# Nanobody design against a DUF4240 domain-containing protein from Capnocytophaga sputigena

Target sequence: MNNTDKEQWFWNIIANAKEDRELLRTILMEFSKDNIVTFQEIFVDLAAELQCDPFTNYIEESEDGVEDVSHWVVSKGRTYYEKILKHPELIPYSIKGNDSDSDTILYGIADEVCLDKYNDVTGIY

Starting nanobody, numbered sequentially along the chain: EVQLVESGGGLVEAGGSLRLSCVASGLTFDRYIMAWFRQVPGQEREFVSHILWLTRAPYYADSVKGRFTISRDNAKNAMYLQMNELKPDDTAVYYCAARRIRRPGSSGPDGYDFWGQGTQVTVSS

Predicted complex (target, then binder):
């Protein structure tokens, strides 16, 4: 599977999760370990692409803040992620003070499923 | 050892075009942001453009936006800068550079890991 096919596969999974951590868990429970690891790797790479100029010019100056915002943007899906790529100034300054925003962050679910199903974490963070 | 080699510089009249190339040897640029910088003697290096790895989204300094186009070919380990409507103020040594995208939980240096030796661009009036 080439990188373009892996990105489409990834974004389809995010779309099917509908910003719901438990729905994502259910989806990933059907996956092989290799596919869970691949999903997490793409998630982290997409988030990391937002952890540089020009995006970091608009995010609070903290490592945890930058990570949280980037994970949140990826969790919002392809359309929103691409909007941020086109309009970097629209990236949120922080993900603060709202439990429902934290509840939509899909970052940790792959590790939880990998641990539950295969007694091992993805090793990708 | 990764080496970045620029080519395509030269002398051109104002309003002309040049295409710069940067080719890597030693390693692939998986998870690397590729960039162009330029430098006039006695001044610090100035950001010109960079291009993300996975999404390939391009970003430009205001002074070159609309005139320059960055692209990359990951299969060839190459990056390009198409420079149109050149002005005498574009005269500089152009450097290609690469920096690794940041992963959550890691601390990288704030800057580019690899630099080319530079290629001279001279725009006469």
């Amino acid at each position: 599977m080439n990188n373009t096919d892996k990105e489409q596969w990834f974004w389809n999974i995010i779309a099917n999760a509908k910003e719901d951590r438990e729905l994502l868990r259910t989806i990933l429970m059907e996956f092989s370990k290799d596919n869970i690891v691949t999903f997490q790797e793409i998630f982290v790479d997409l988030a990391a692409e937002l952890q540089c100029d020009p995006f970091t010019n608009y995010i609070e100056e903290s490592e945890d803040g930058v990570e949280d915002v980037s994970h949140w943007v990826v969790s919002k899906g392809r359309t929103y992620y691409e909007k941020i790529l086109k309009h970097p100034e629209l990236i949120p300054y922080s993900i603060k003070g709202n439990d429902s925003d934290s509840d939509t962050i899909l970052y940790g679910i792959a590790d939880e499923v990998c641990l539950d199903k295969y007694n091992d974490v993805t090793g990708i963070y | 050892e990764v080496q970045l080699v620029e080519s395509g510089g030269g002398l051109v009249e104002a309003g002309g075009s040049l295409r710069l190339s940067c080719v890597a040897s030693g390693l692939t640029f998986d998870r690397y942001i590729m960039a162009w910088f330029r430098q006039v003697p006695g001044q610090e290096r100035e950001f010109v453009s960079h291009i993300l790895w996975l999404t390939r989204a391009p970003y430009y300094a205001d002074s070159v936006k609309g005139r320059f186009t960055i692209s990359r070919d990951n299969a060839k380990n190459a990056m390009y800068l198409q420079m149109n409507e050149l002005k005498p103020d574009d005269t500089a040594v152009y450097y290609c550079a690469a920096r690794r995208i940041r992963r959550p939980g890691s601390s990288g240096p704030d800057g580019y890991d690899f630099w080319g030796q530079g290629t001279q661009v001279t725009v006469s009036s």

All structures and binding changes here were predicted by computer, not measured in the lab.

## P104V

Binder Pro104, in CDR3, had no steady contact with the target. Here P104V sharply lowered predicted binding, leaving no reliable pose. Lost contacts could not explain this; branched valine may have distorted the loop.

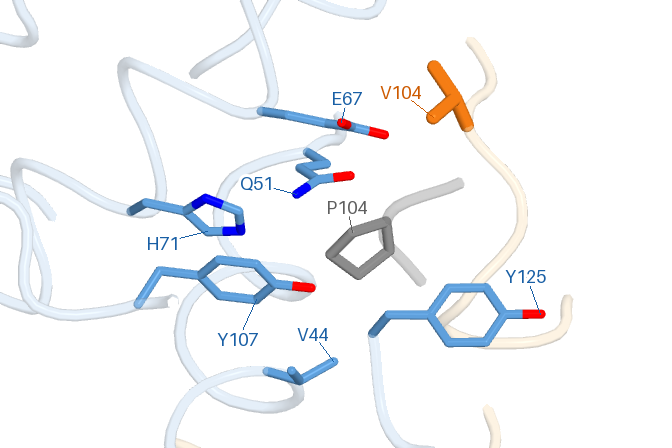
P104V near target Gln51 and Glu67, with old side chains gray, new ones orange and target residues blue. Throughout, dashed lines are the polar contacts of just the one model drawn; a bond that most other predictions lack is treated as absent in the text.

## P104G

This step gave the same non-contacting proline a glycine replacement. The P104G variant was predicted to bind more strongly and became the current lead. Gly104 only grazed target Gln51, and binder Leu54 stopped packing against target Asp45. A more flexible loop may have let CDR3 settle better.

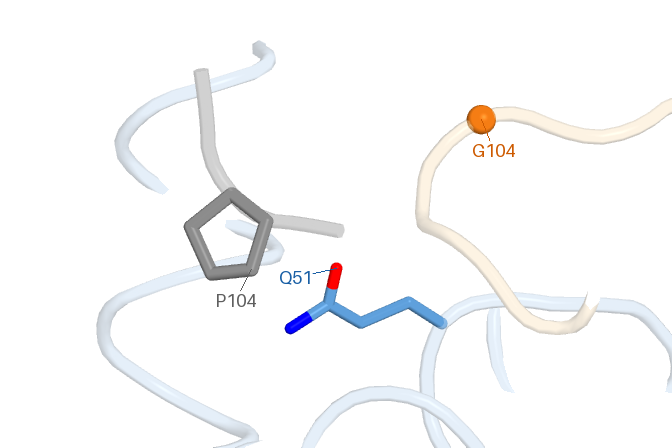
P104G beside target Gln51.

## L52I, R102F, R103N, G105D

Binder Leu52, in CDR2, packed against target Glu49. In CDR3, Arg103 hydrogen-bonded to the target's Gln51 backbone and formed a salt bridge with its Glu67, while Arg102 and Gly105 made glancing contacts. The four edits together: a much worse predicted binder, without a dependable pose. Removing two arginines and adding aspartate plausibly suited this acidic surface poorly.

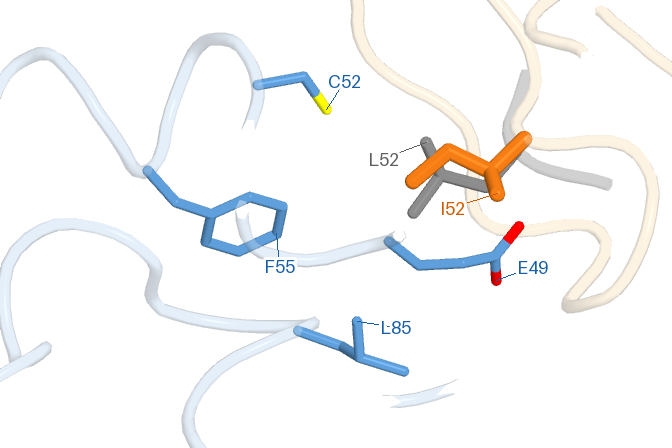
L52I near target Glu49, Cys52, Phe55 and Leu85.

## L52A, L54F, R102K, S106N

Binder Leu52 and Leu54 lay against target Glu49 and Glu7/Leu46 respectively; Arg102 and Ser106 hardly touched the target. Here the combination greatly reduced predicted binding, and the placement became uncertain. Alanine may have left a gap over target Glu49, though no edit was isolated.

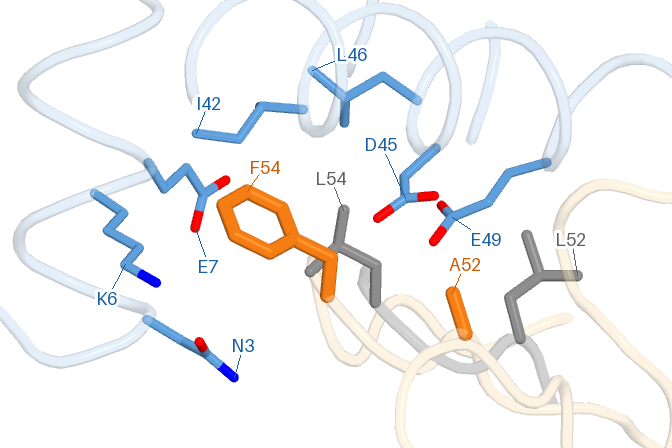
L54F and L52A near target Glu7, Leu46 and Glu49.

## R31K, L52F, I101K, S106L

Binder Arg31, in CDR1, formed a salt bridge with target Asp45. Leu52 rested on target Glu49, Ile101 on target Ala48 and Glu49, and Ser106 brushed target Asp53. This variant was expected to bind far less strongly. No convincing pose emerged, possibly because two aliphatic contacts were disturbed at once.

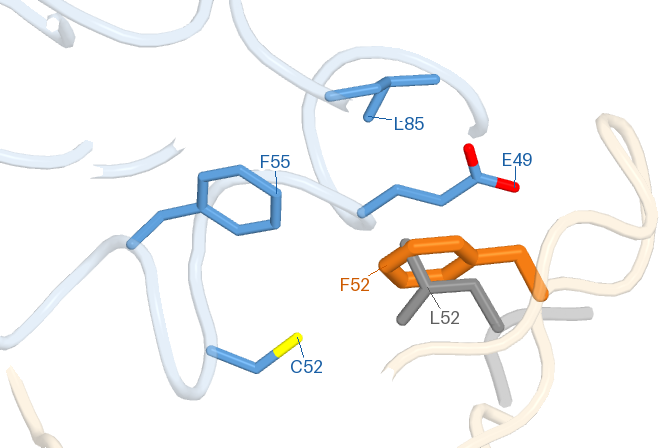
L52F near target Glu49, Cys52, Phe55 and Leu85.

## L54F

Binder Leu54 packed against target Glu7 and Leu46, and its backbone hydrogen-bonded to target Glu49. L54F alone: a much worse binder in the prediction, with no trustworthy pose. The larger ring may not have fitted with the surrounding binder residues as they stood.

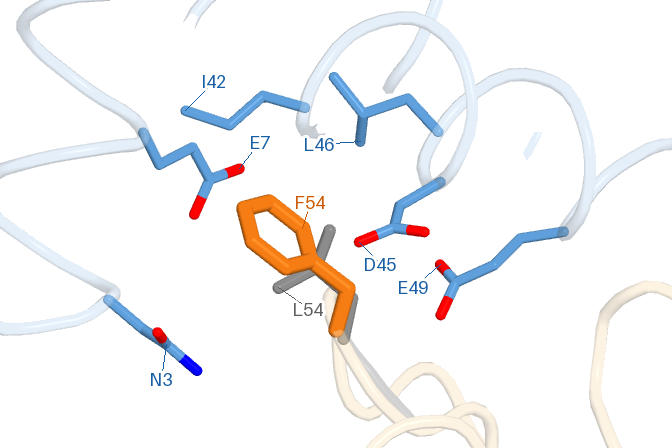
L54F near target Glu7, Ile42, Asp45 and Leu46.

## I33G, H50T, W53E, L54T

Binder Ile33 touched target Cys52, and His50 hydrogen-bonded to the target's Asp53 backbone. Trp53 covered target Asp45, and Leu54 met target Glu7 and Leu46. Here the edits lowered computed binding steeply and left the pose unresolved. All four side chains shrank, and the new glutamate may have been repelled by target Asp45 and Glu49.

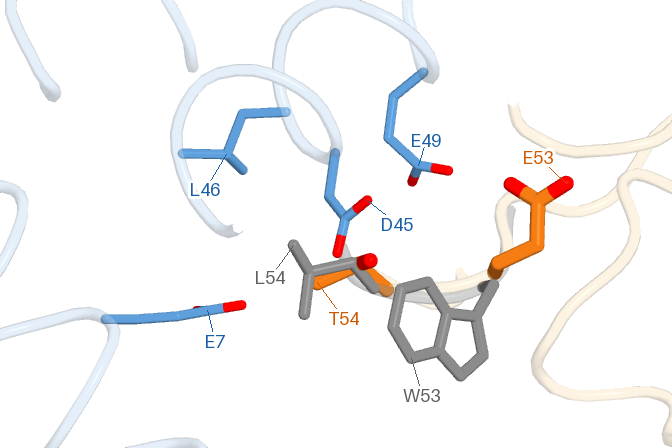
L54T and W53E near target Glu7, Asp45, Leu46 and Glu49.

## L52F

This step changed only binder Leu52, which sat against target Glu49. The L52F variant was predicted to bind much less strongly and could not be placed reliably. A rigid ring was probably too bulky here, which could also account for the earlier combination containing it.

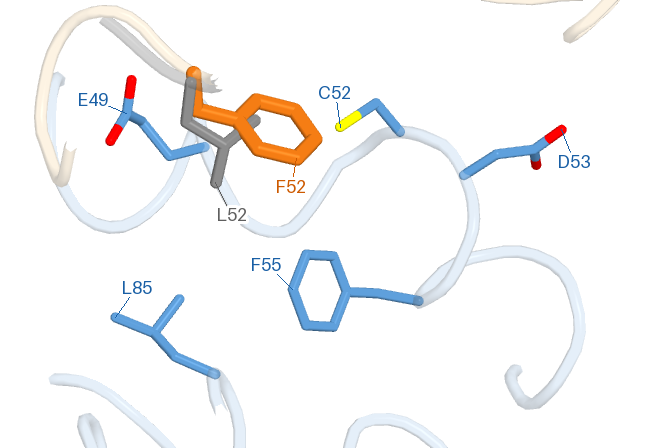
L52F near target Glu49, Cys52 and Asp53.

## I101V

Binder Ile101 packed against target Ala48 and Glu49. I101V: a far worse predicted binder. Val101 still met target Ala48 but no longer Glu49, suggesting that isoleucine's extra carbon supplied useful reach.

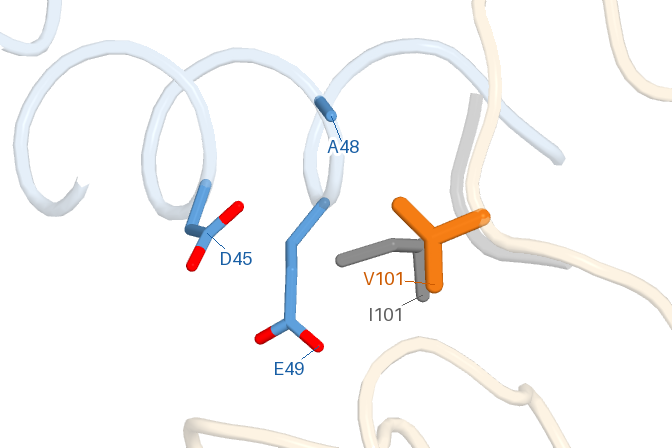
I101V near target Asp45, Ala48 and Glu49.

## R31H, L54R, A57Y, R103N

Binder Arg31 and Arg103 formed salt bridges with target Asp45 and Glu67 respectively. Leu54 lay on target Glu7 and Leu46, and Ala57 skimmed target Leu85. Here the set lowered predicted binding.

Arg54 formed salt bridges with target Glu7 and Asp45, and Tyr57 packed against target Leu85 and Lys86. However, His31 only brushed target Asp45, and Asn103 had no steady contact. Those losses apparently outweighed the gains.

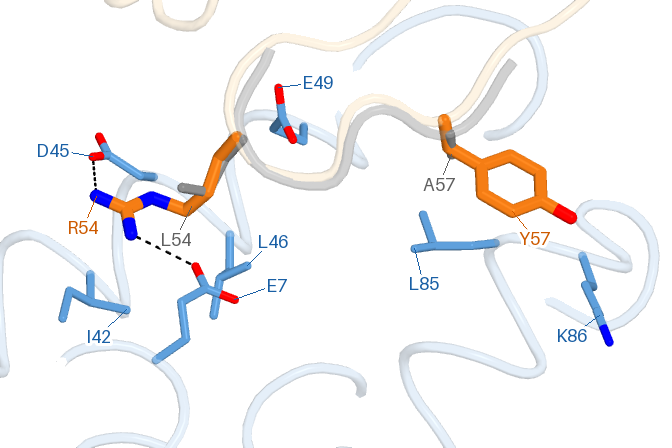
L54R and A57Y near target Glu7, Asp45, Leu85 and Lys86.

## L52Y, W53F, Y59H, G104L

Binder Leu52 and Trp53 contacted target Glu49 and Asp45, while Gly104 grazed target Gln51. Tyr59 packed against target Pro54, Phe55 and Pro88 and hydrogen-bonded to the target's Leu85 backbone. This variant was modelled as binding far less strongly, with no credible pose. Another ring at binder position 52, or histidine's shorter reach at 59, may have contributed.

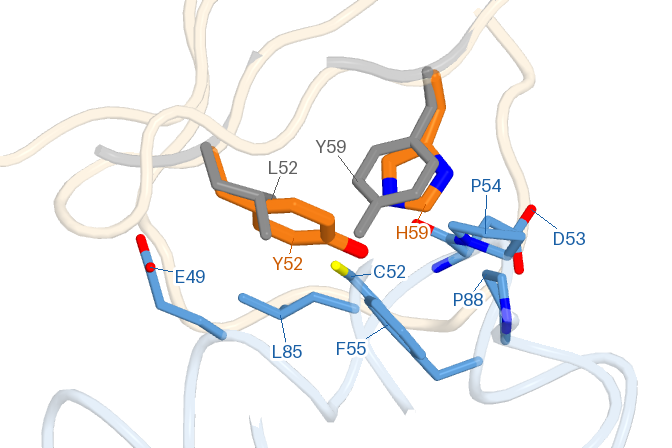
L52Y and Y59H near target Glu49, Pro54, Phe55 and Leu85.

## L52Q, Y59L, G105N, S106I

Binder Leu52 rested on target Glu49, Tyr59 covered the patch around target Phe55, and Gly105 and Ser106 made light contacts. These edits combined: a much worse predicted binder, of uncertain placement. Leucine lacks tyrosine's ring and hydroxyl, one possible cause among several.

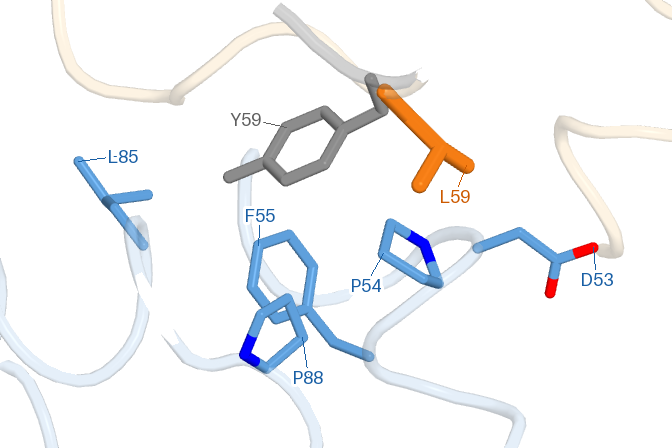
Y59L near target Pro54, Phe55, Leu85 and Pro88.

## R102Q

Binder Arg102 touched target Ala48 and Gln51 only lightly. Here R102Q cut predicted binding heavily. Gln102 still grazed target Gln51, so the contacts explained little. The positive charge may have helped attract the acidic target from a distance.

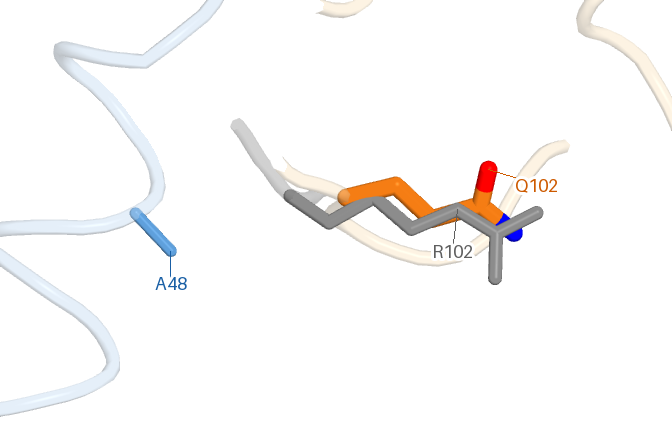
R102Q beside target Ala48.

## L52M, L54F, R100H, G104R

Binder Leu52 lay on target Glu49, and Leu54 on target Glu7 and Leu46. Arg100 had no steady contact, and Gly104 brushed target Gln51. The variant was predicted to bind more strongly and became the current lead.

The pose shifted. Met52 reached target Cys52 as well as Glu49, Phe54 added packing against target Ile42 and Asp45, and Arg104 formed a salt bridge with target Glu67. His100 made no steady contact. Binder Trp53 traded its packing on target Asp45 and backbone bond to Glu49 for a hydrogen bond to Asp45 and packing on Ala48 and Glu49. Binder Arg31 stopped packing on target Asp45 but kept the salt bridge.

Since L54F alone had fared badly, its companions may have enabled a pose that accommodated the ring. No single edit could be credited.

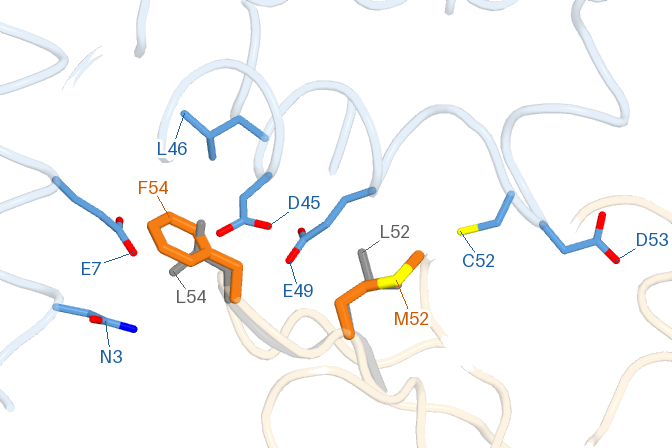
L54F and L52M near target Glu7, Leu46, Glu49 and Cys52.

## M52R, F54S, T55M, S107Y

Binder Met52 and Phe54 provided the packing just described. Thr55 hydrogen-bonded to target Glu49 and touched target Leu85, while Ser107 hydrogen-bonded to target Asp53. All four edits together: a far worse predicted binder, lacking a reliable pose. Losing the ring and two small hydrogen-bonding side chains probably undermined the fit.

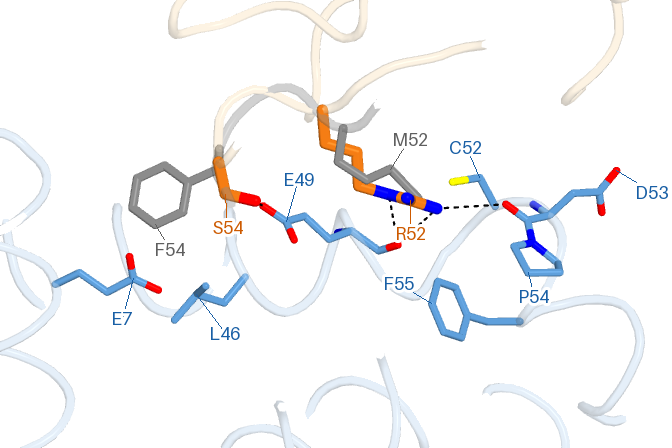
M52R and F54S near target Glu7, Leu46, Glu49 and Cys52.

## What the predictions favored

The best design carried L52M, L54F, R100H and P104R, the last by way of glycine. It had a confidently modelled interface and far better predicted binding than the start.

Final sequence: EVQLVESGGGLVEAGGSLRLSCVASGLTFDRYIMAWFRQVPGQEREFVSHIMWFTRAPYYADSVKGRFTISRDNAKNAMYLQMNELKPDDTAVYYCAARHIRRRGSSGPDGYDFWGQGTQVTVSS

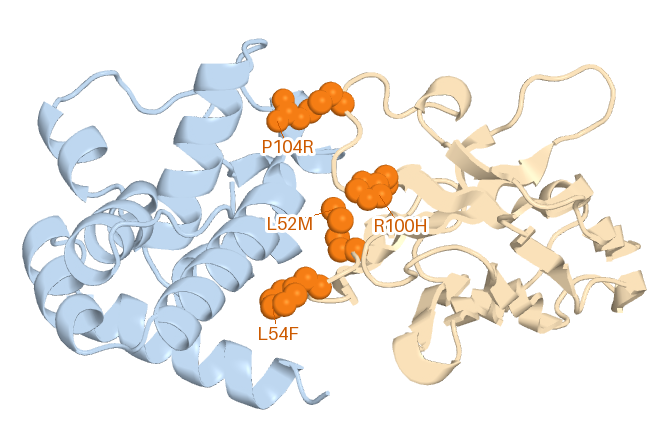
The final complex, with the target pale blue, the binder pale orange and side chains differing from the start as orange spheres.

CDR2 carried most of the interface. The predictions favored a flexible, nonpolar side chain at binder position 52, over target Glu49 and Cys52. They favored Trp53 beside it and a hydrophobic residue at 54 against target Leu46, with phenylalanine succeeding only alongside other edits. Binder His50 and Ser107 supplied hydrogen bonds to target Asp53, Thr55 did so to target Glu49, and Tyr59 covered the target's Pro54/Phe55/Pro88 patch.

Around this core, the predictions favored arginines at binder positions 31 and 104, facing target Asp45 and Glu67. Isolated edits argued against valine at 101 or 104, glutamine at 102 and phenylalanine at 52. Added acidic residues and smaller side chains in CDR2 also looked unfavorable, though they were tried only in combinations.